Student: One tryptophan stands out at this site: it is the very last residue of the target chain, exposed in a loop, and both helices of the binder reach it. What are the two molecules?

Tutor: The target is UPF0102 protein HUU48_11065 from Bacteroidota, and the stretch shown may be one domain of it. The binder is a minibinder of 85 residues, built as two helices. Every structure and every outcome we discuss is calculated, not measured, so whether any of these designs really binds is unknown.

Student: Here are the sequences to work from.
Target: MAKHNTLGLRGEILAQRFLMGKGYNILATNWRLQKFELDIVAEYMNELVVVEVKTRSTRHFGDAQLMVSEKKQQHLVNGAQAYIEAYQIELPCRFDIISIYPNENNRVEHFENAFGPQW
Starting binder: SKAKAIAKARKKYLENARWFKRQMKLYKKKLKRLIKEILAALGGSKKGKRLIKKEIRKYKKAKRQLKREARENKRHYKAFMKKMQ

Computed backbone of the complex, before any changes:
């Protein structure tokens, strides 16, 4: 498990439950193919939604895209493309970020369509 | 090497361009399906027309964002190639 601390695993479970409560259909969790890793892959309202989960001690103010490095963003896009090709997905794809705040009673923030392919 | 860097940049540009084009096509397909479903459920009713307009607005927003990203991808690639002259 590339991401293996107890806090990170708990955050991913909370994110899954949060998404399911909003009506998302979870397709995969901790999906891996070769070097690619995707925390959560879901379907919602005819979209494929790839969700990166962040566990944070303090709230992020500003552009949600900054919570994930440009290098990581590109890696996630490449991973999503691998997923789409592997399963012949015919849905438009978006990338979301979920932040979990353990010190705020596991508060969940969901940033929809937070980033995409970058140069 | 210079040639290796150019080949890598071209591959990245083309992969991103293909992604944006495919996403635009799929968003249009999604809109068409949603319109058919709304018409089947609600016909030409006032509520049906309102929901279709809402979905058209969502599609236009997605298309506009994808077009902007595609233009930025092309601009960055052109700047890279000019620098490599």
């Amino acid at each position: 498990m590339a991401k293996h601390n107890t806090l990170g695993l708990r955050g991913e479970i909370l994110a899954q439950r949060f998404l399911m409560g909003k009506g998302y259909n979870i397709l995969a969790t901790n999906w891996r193919l070769q070097k690619f890793e995707l925390d959560i892959v879901a379907e919602y309202m005819n979209e494929l939604v790839v969700v990166e989960v962040k566990t944070r001690s303090t709230r992020h103010f500003g552009d949600a895209q900054l919570m994930v490095s440009e290098k990581k963003q590109q890696h996630l896009v490449n991973g999503a493309q691998a997923y789409i090709e592997a399963y012949q997905i015919e849905l438009p794809c978006r990338f979301d970020i979920i932040s979990i705040y353990p010190n705020e009673n596991n508060r969940v923030e969901h940033f929809e369509n937070a980033f995409g392919p970058q140069w | 090497s210079k040639a290796k860097a150019i080949a890598k940049a071209r591959k990245k540009y083309l992969e991103n361009a293909r992604w944006f084009k495919r996403q635009m096509k799929l968003y249009k397909k999604k809109l068409k399906r949603l319109i058919k479903e709304i018409l089947a459920a609600l016909g030409g009713s006032k509520k049906g027309k309102r929901l279709i307009k809402k979905e058209i607005r969502k599609y236009k927003k997605a298309k506009r964002q994808l077009k902007r990203e595609a233009r930025e991808n092309k601009r960055h690639y052109k700047a890279f190639m000019k620098k490599m002259q």

Student: So the tryptophan is the target's W119. What surrounds it in the starting model?

Tutor: The binder's A9 and K12 from helix 1, and H76, Y77 and F80 from helix 2. Further along helix 1, the binder's W19 fills a greasy patch made by the target's Q81, I84, C93, F95 and P117. Beyond that, L26 and Y27 lie on the loop around the target's P92, while K29 and K30 pair with the target's acids E90 and E47. This starting design is our first baseline.

Student: The first edit is Y13I, on helix 1. The old tyrosine only grazes the target's W119. What does isoleucine do?

Tutor: Y13I is predicted to be strongly deleterious, so the baseline stays. The model no longer settles on a clear placement for the binder, so there are no new contacts to read. Isoleucine is greasy but has no aromatic ring, and that loss beside W119 may matter.

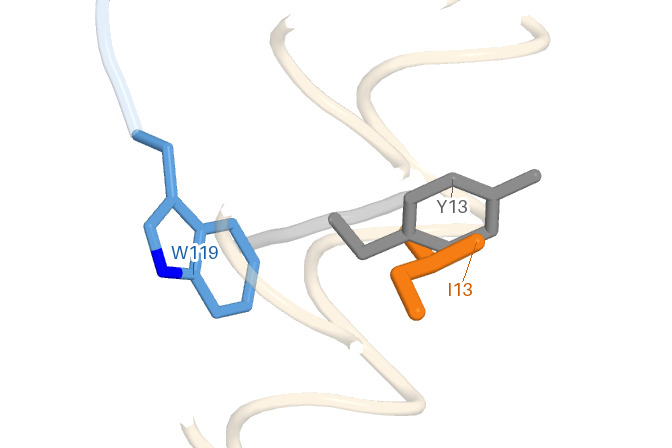
Close-up of Y13I laid onto the baseline's pose, with the old side chain in gray, the new one in orange and the target's W119 in blue. Each close-up shows one of several predicted models, with close polar atoms joined by dashes; the description keeps to bonds found in a majority of the models.

Student: Next is R33W, towards the far end of the helix 1 interface. The arginine makes only light contact with the target's N46 and L91. Does a large ring there change anything?

Tutor: The edit is predicted to be neutral, and the baseline is kept. W33 does lie more firmly against N46. That residue is polar, though, so a big aromatic surface may have little to gain from it.

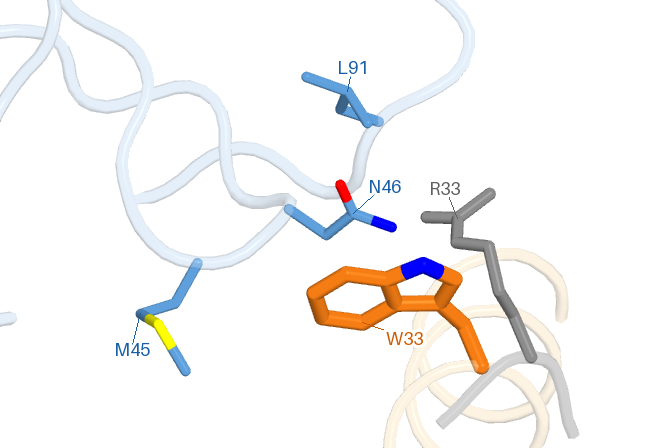
Close-up of R33W with the target's M45, N46 and L91.

Student: Then N16F, in the middle of helix 1. The asparagine rests against the target's P117. How does phenylalanine fare?

Tutor: It is computed to be strongly unfavorable, and N16 remains. Oddly, the contacts grow: F16 reaches the target's Q74, P117 and Q118, and the binder's K12 now touches Q74 as well. The contact list doesn't explain the loss. One possibility is that a bulky, greasy side chain suits these polar neighbors poorly.

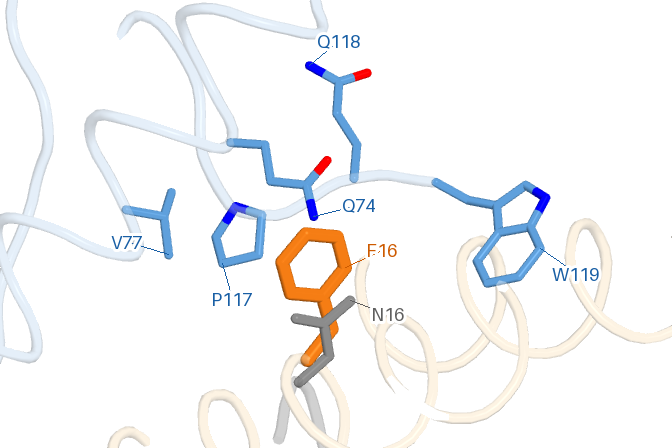
Close-up of N16F with the target's Q74, V77, P117, Q118 and W119.

Student: Back to position 13, this time with Y13M. Methionine is long and flexible, and it replaces the same tyrosine that skims W119. What is the verdict?

Tutor: Again strongly deleterious by prediction, so Y13 is retained. M13 still grazes W119, but the whole binder shifts in its pose. Neither isoleucine nor methionine carries tyrosine's aromatic ring or its hydroxyl, so one of those features probably matters here.

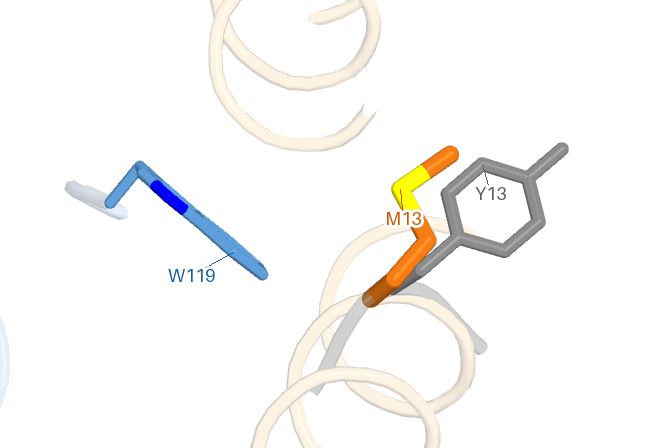
Close-up of Y13M with the target's W119.

Student: Y27F takes away just a hydroxyl. On helix 1, Y27 hydrogen-bonds to the target's E47 and lies against P92. Is that hydrogen bond important?

Tutor: Apparently not very: the edit is predicted to be neutral, and the baseline does not move. F27 keeps P92 and gives up E47. Elsewhere, the binder's W19 picks up the target's A80, and R33 hydrogen-bonds to the backbone of E90. The ring on P92 is what both side chains share, which may be why so little changes.

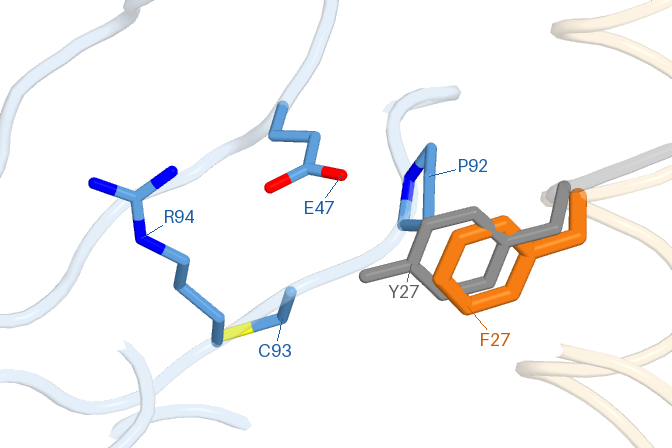
Close-up of Y27F with the target's E47, P92, C93 and R94.

Student: Now helix 2, with H76L. The histidine rests on the target's W119. Would a purely greasy side chain do the same job?

Tutor: About the same job, it seems. H76L is predicted to be neutral and is not carried forward. L76 still covers W119, and a broad aromatic surface can plausibly accept either a ring or an aliphatic chain.

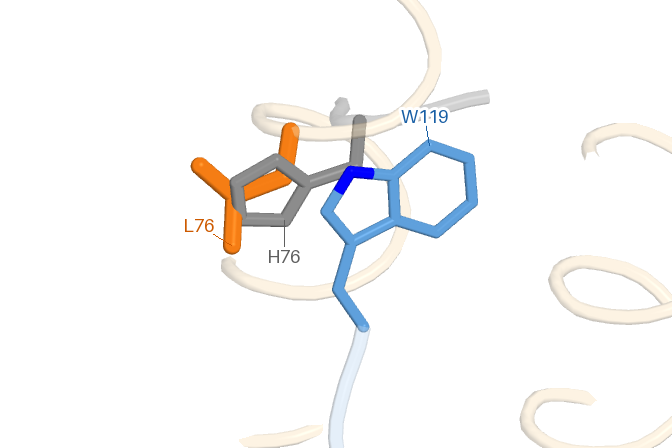
Close-up of H76L with the target's W119.

Student: Y27K puts a positive charge where the tyrosine touches E47 and P92 of the target. E47 is an acid, so what happens?

Tutor: The edit is computed to be strongly unfavorable, and Y27 stays. This happens even though K27 forms the salt bridge with E47, keeps touching P92, and leaves the binder's Y13 lying more fully on W119. The contacts alone would not foretell it. Since phenylalanine is tolerated here and lysine is not, the ring on P92 probably counts for more than a charge paired with E47.

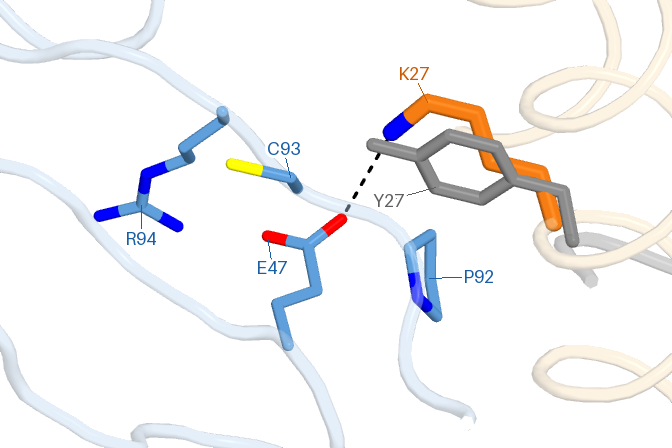
Close-up of Y27K with the target's E47, P92, C93 and R94.

Student: Q65S is on helix 2, where the glutamine has no lasting contact with the target. Does shortening it matter?

Tutor: It is predicted to be neutral, and the baseline carries on unchanged. S65 makes no lasting contact either, so there is little at the interface for this edit to alter.

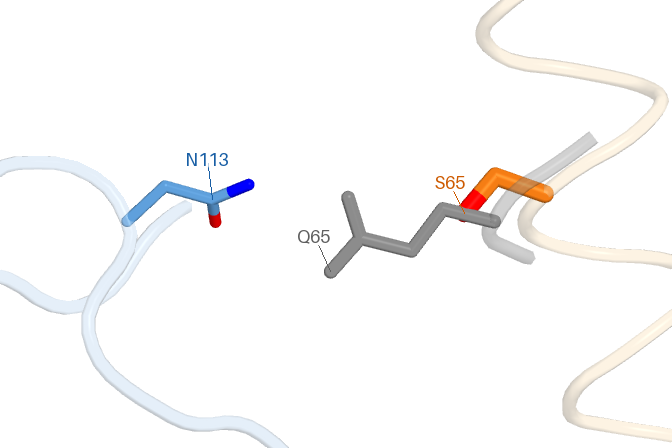
Close-up of Q65S with the target's N113.

Student: Position 27 once more, with Y27H. The tyrosine still has its hydrogen bond to E47 and its place on P92. Where does histidine land?

Tutor: This edit is predicted to be plainly beneficial, so Y27H joins the baseline. H27 keeps P92 but loses E47. The binder's W19 gains A80, while K30 drops its hydrogen bond to the backbone of M45. A ring that is also polar may suit this exposed edge, but the contacts do not show clearly why histidine does better than phenylalanine.

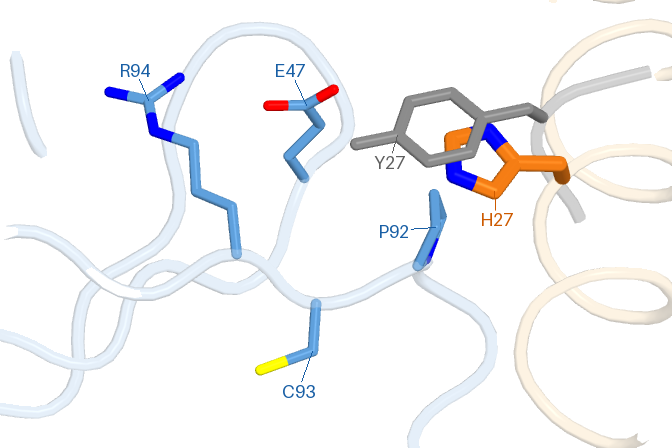
Close-up of Y27H with the target's E47, P92, C93 and R94.

Student: From the new baseline, K61R on helix 2 swaps one positive side chain for another. The lysine has no steady partner on the target. Any effect?

Tutor: None to speak of: the prediction is neutral, and K61 stays. R61 finds no partner either, and the charge is the same.

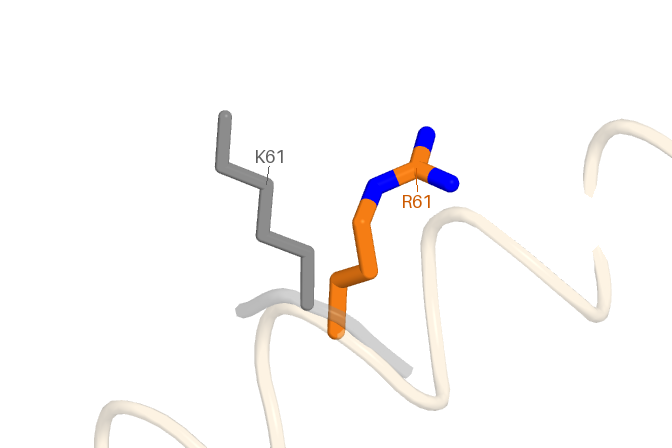
Close-up of K61R, where no target residue is close enough to be drawn.

Student: R22L is on helix 1. The arginine only brushes the target's I84. What if it becomes leucine?

Tutor: R22L is computed to be plainly favorable and is carried forward alongside Y27H. L22 settles against Q81 and I84. Around it, the binder's R18 reaches Q81, L26 reaches I84, and K29 lies along E90. The likely reason is simple: a greasy side chain suits I84 better than a charged one.

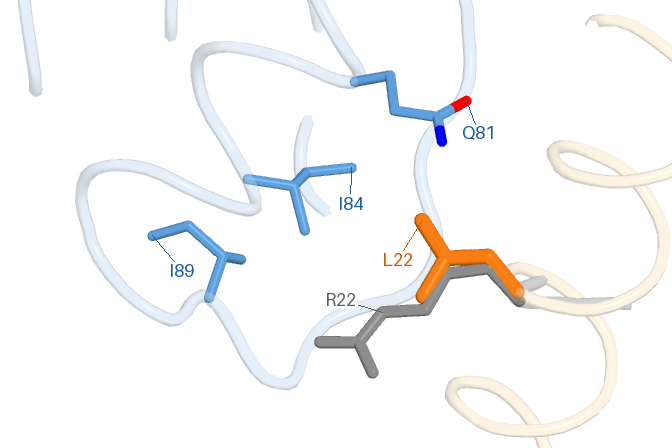
Close-up of R22L with the target's Q81, I84 and I89.

Student: With both edits in place, consider E15M on helix 1. The glutamate hydrogen-bonds to the target's N78. Can methionine replace it?

Tutor: The swap is predicted to be neutral, so E15 is kept. M15 covers N78 without the hydrogen bond. The binder's F20, E69 and E72 move onto W119, while K12 leaves W119, N16 leaves P117 and L22 leaves Q81. These gains and losses may roughly offset each other.

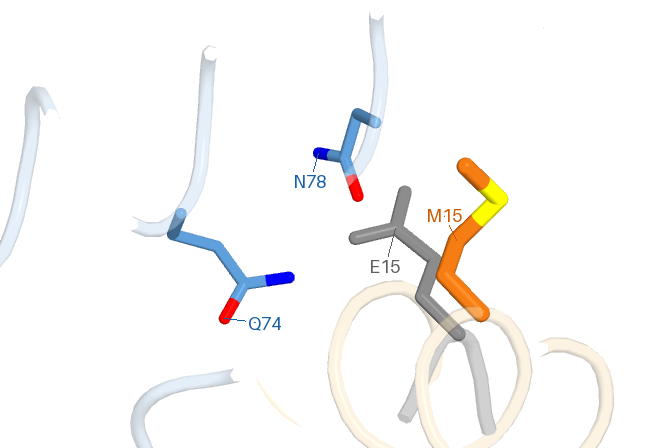
Close-up of E15M with the target's Q74 and N78.

Student: E15Q is gentler, since it removes the charge but keeps the size. The same hydrogen bond to N78 is at stake. What follows?

Tutor: Another neutral prediction, with no change to the baseline. Q15 has only slight contact with N78 and Q81, and L22 loses its hold on Q81. Since methionine and glutamine both come out level, the hydrogen bond to N78 is probably not decisive.

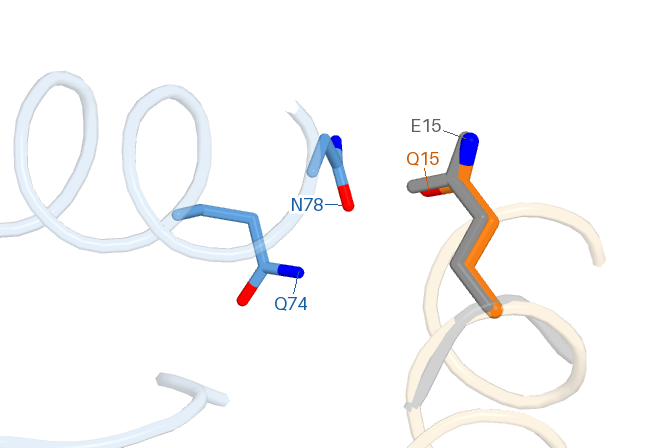
Close-up of E15Q with the target's Q74 and N78.

Student: A9V is near the start of helix 1. The alanine is just within reach of W119. Does a little more bulk help?

Tutor: It makes more contact, yet it is predicted to be neutral, and A9 remains. V9 now rests on W119. That ring already has several binder residues around it, so a small addition may count for little.

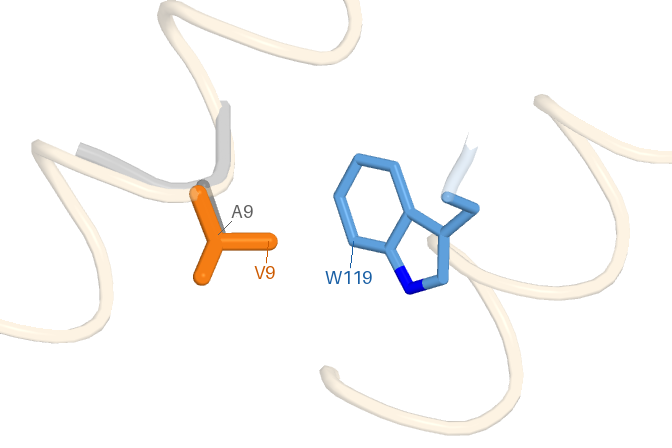
Close-up of A9V with the target's W119.

Student: Q23E changes an amide to an acid of nearly the same size. On helix 1, the side chain of Q23 hydrogen-bonds to the backbone of the target's C93. Does the charge matter?

Tutor: Very much, by this calculation: Q23E is predicted to be strongly deleterious, and Q23 stays. The model finds no placement it can trust, so no new contacts can be described. Size barely changes, so the added negative charge is the likely culprit.

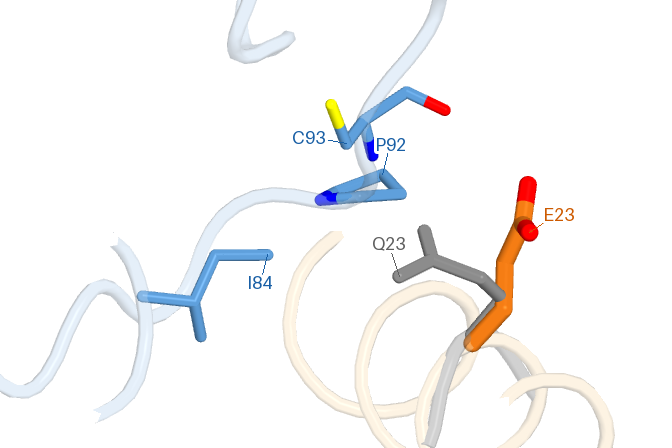
Close-up of Q23E laid onto the baseline's pose, with the target's I84, P92 and C93.

Student: N16F returns, now on a baseline with H27 and L22. Here N16 hydrogen-bonds to the target's Q74 and to the backbone of Q118, and touches P117. Is the answer the same as before?

Tutor: No. This time the edit is predicted to be neutral, though it still isn't adopted. F16 spreads over Q74, P117, Q118 and W119. The binder's E15 bonds to Q74 and touches N78, and N73 hydrogen-bonds to W119, but K30 loses its salt bridge with E47 and F80 leaves W119. The contacts don't say why the new background is more forgiving. It does show that a verdict belongs to the design in which it was obtained.

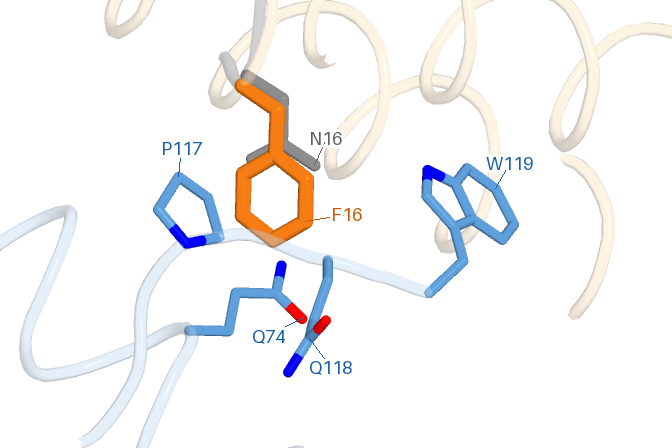
Close-up of N16F on the later baseline, with the target's Q74, P117, Q118 and W119.

Student: A70S is on helix 2, at a residue without a lasting target contact. What does the added hydroxyl do?

Tutor: Nothing notable. It is computed to be neutral, and the baseline holds. S70 has no lasting contact either, which fits the result.

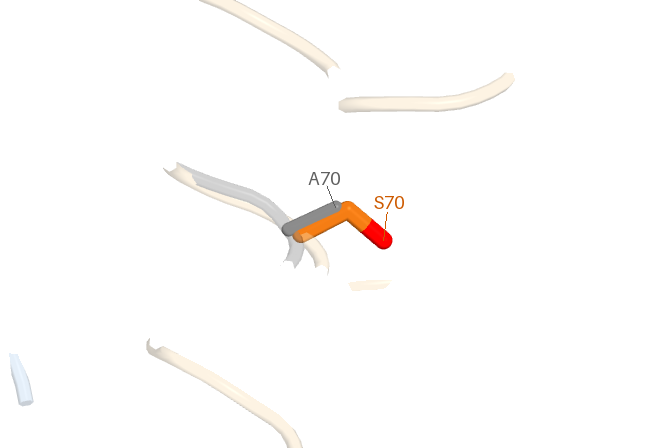
Close-up of A70S, where no target residue is close enough to be drawn.

Student: H76V revisits the histidine resting on W119, with a smaller greasy side chain than leucine. How does it compare?

Tutor: It also comes out neutral in the prediction, and H76 is kept. V76 still touches W119, joined by the binder's F20, E69 and E72, while Y77 lets go of it, N16 leaves P117 and L22 leaves Q81. W119 seems to accept several kinds of neighbor at this position.

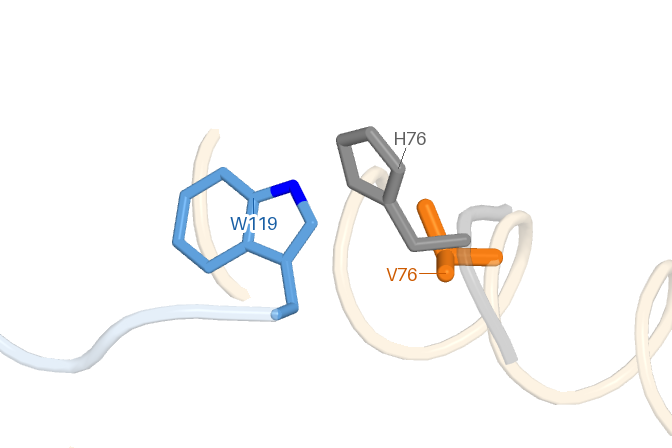
Close-up of H76V with the target's W119.

Student: And R18K, on helix 1? The arginine lies on the target's Q81 and forms a salt bridge with E85.

Tutor: Predicted to be neutral, so R18 stays. K18 keeps both contacts, and F20, E69 and E72 move onto W119 as Y77 and F80 leave it. The positive charge facing E85 is preserved, which probably explains the small effect.

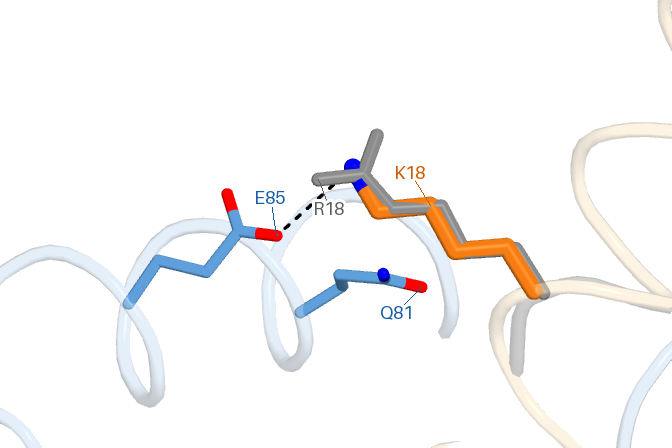
Close-up of R18K with the target's Q81 and E85.

Student: Which design stands at the end?

Tutor: The one carrying Y27H/R22L, which is computed to be strongly favorable relative to the start.
Final binder: SKAKAIAKARKKYLENARWFKLQMKLHKKKLKRLIKEILAALGGSKKGKRLIKKEIRKYKKAKRQLKREARENKRHYKAFMKKMQ

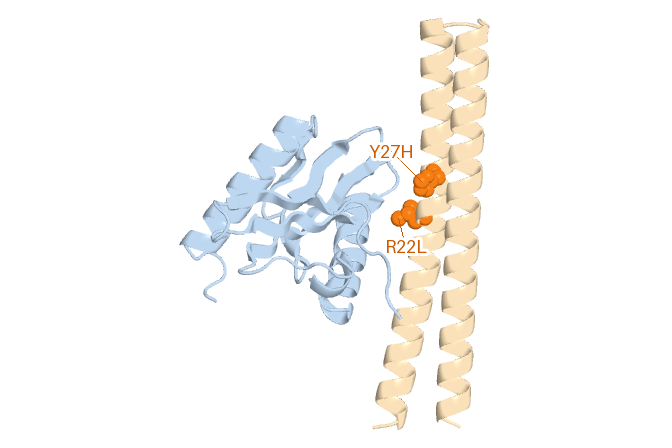
The whole final complex, with the target in pale blue, the binder in pale orange, and the side chains that differ from the start as orange spheres.

Student: What does this target want from a binder, then?

Tutor: The predictions favor a helix with a greasy face at its center. W19 sits deepest among the target's V77, A80, Q81, I84, C93, F95 and P117; it was never varied, so its importance is inferred from contacts alone. Beside it, position 22 favors a greasy side chain against I84, and leucine does better than arginine. Position 27 favors a ring on P92: histidine comes out best, tyrosine and phenylalanine level with each other, and lysine poor despite its salt bridge.

Position 23 wants a neutral side chain that can hydrogen-bond to the backbone of C93, so avoid an acid there. Position 13 should keep its tyrosine near W119, since isoleucine and methionine both fare badly.

Around the edges there is more freedom. Position 18 works with either positive side chain facing E85, and position 76 can cover W119 with histidine, leucine or valine. Position 15 tolerates the loss of its bond to N78. Position 16 is less certain: phenylalanine is strongly unfavorable in the starting design but neutral in the later one, so asparagine is the safer choice. Above all, don't judge an edit by its number of contacts, because here several edits gain contacts without any predicted benefit.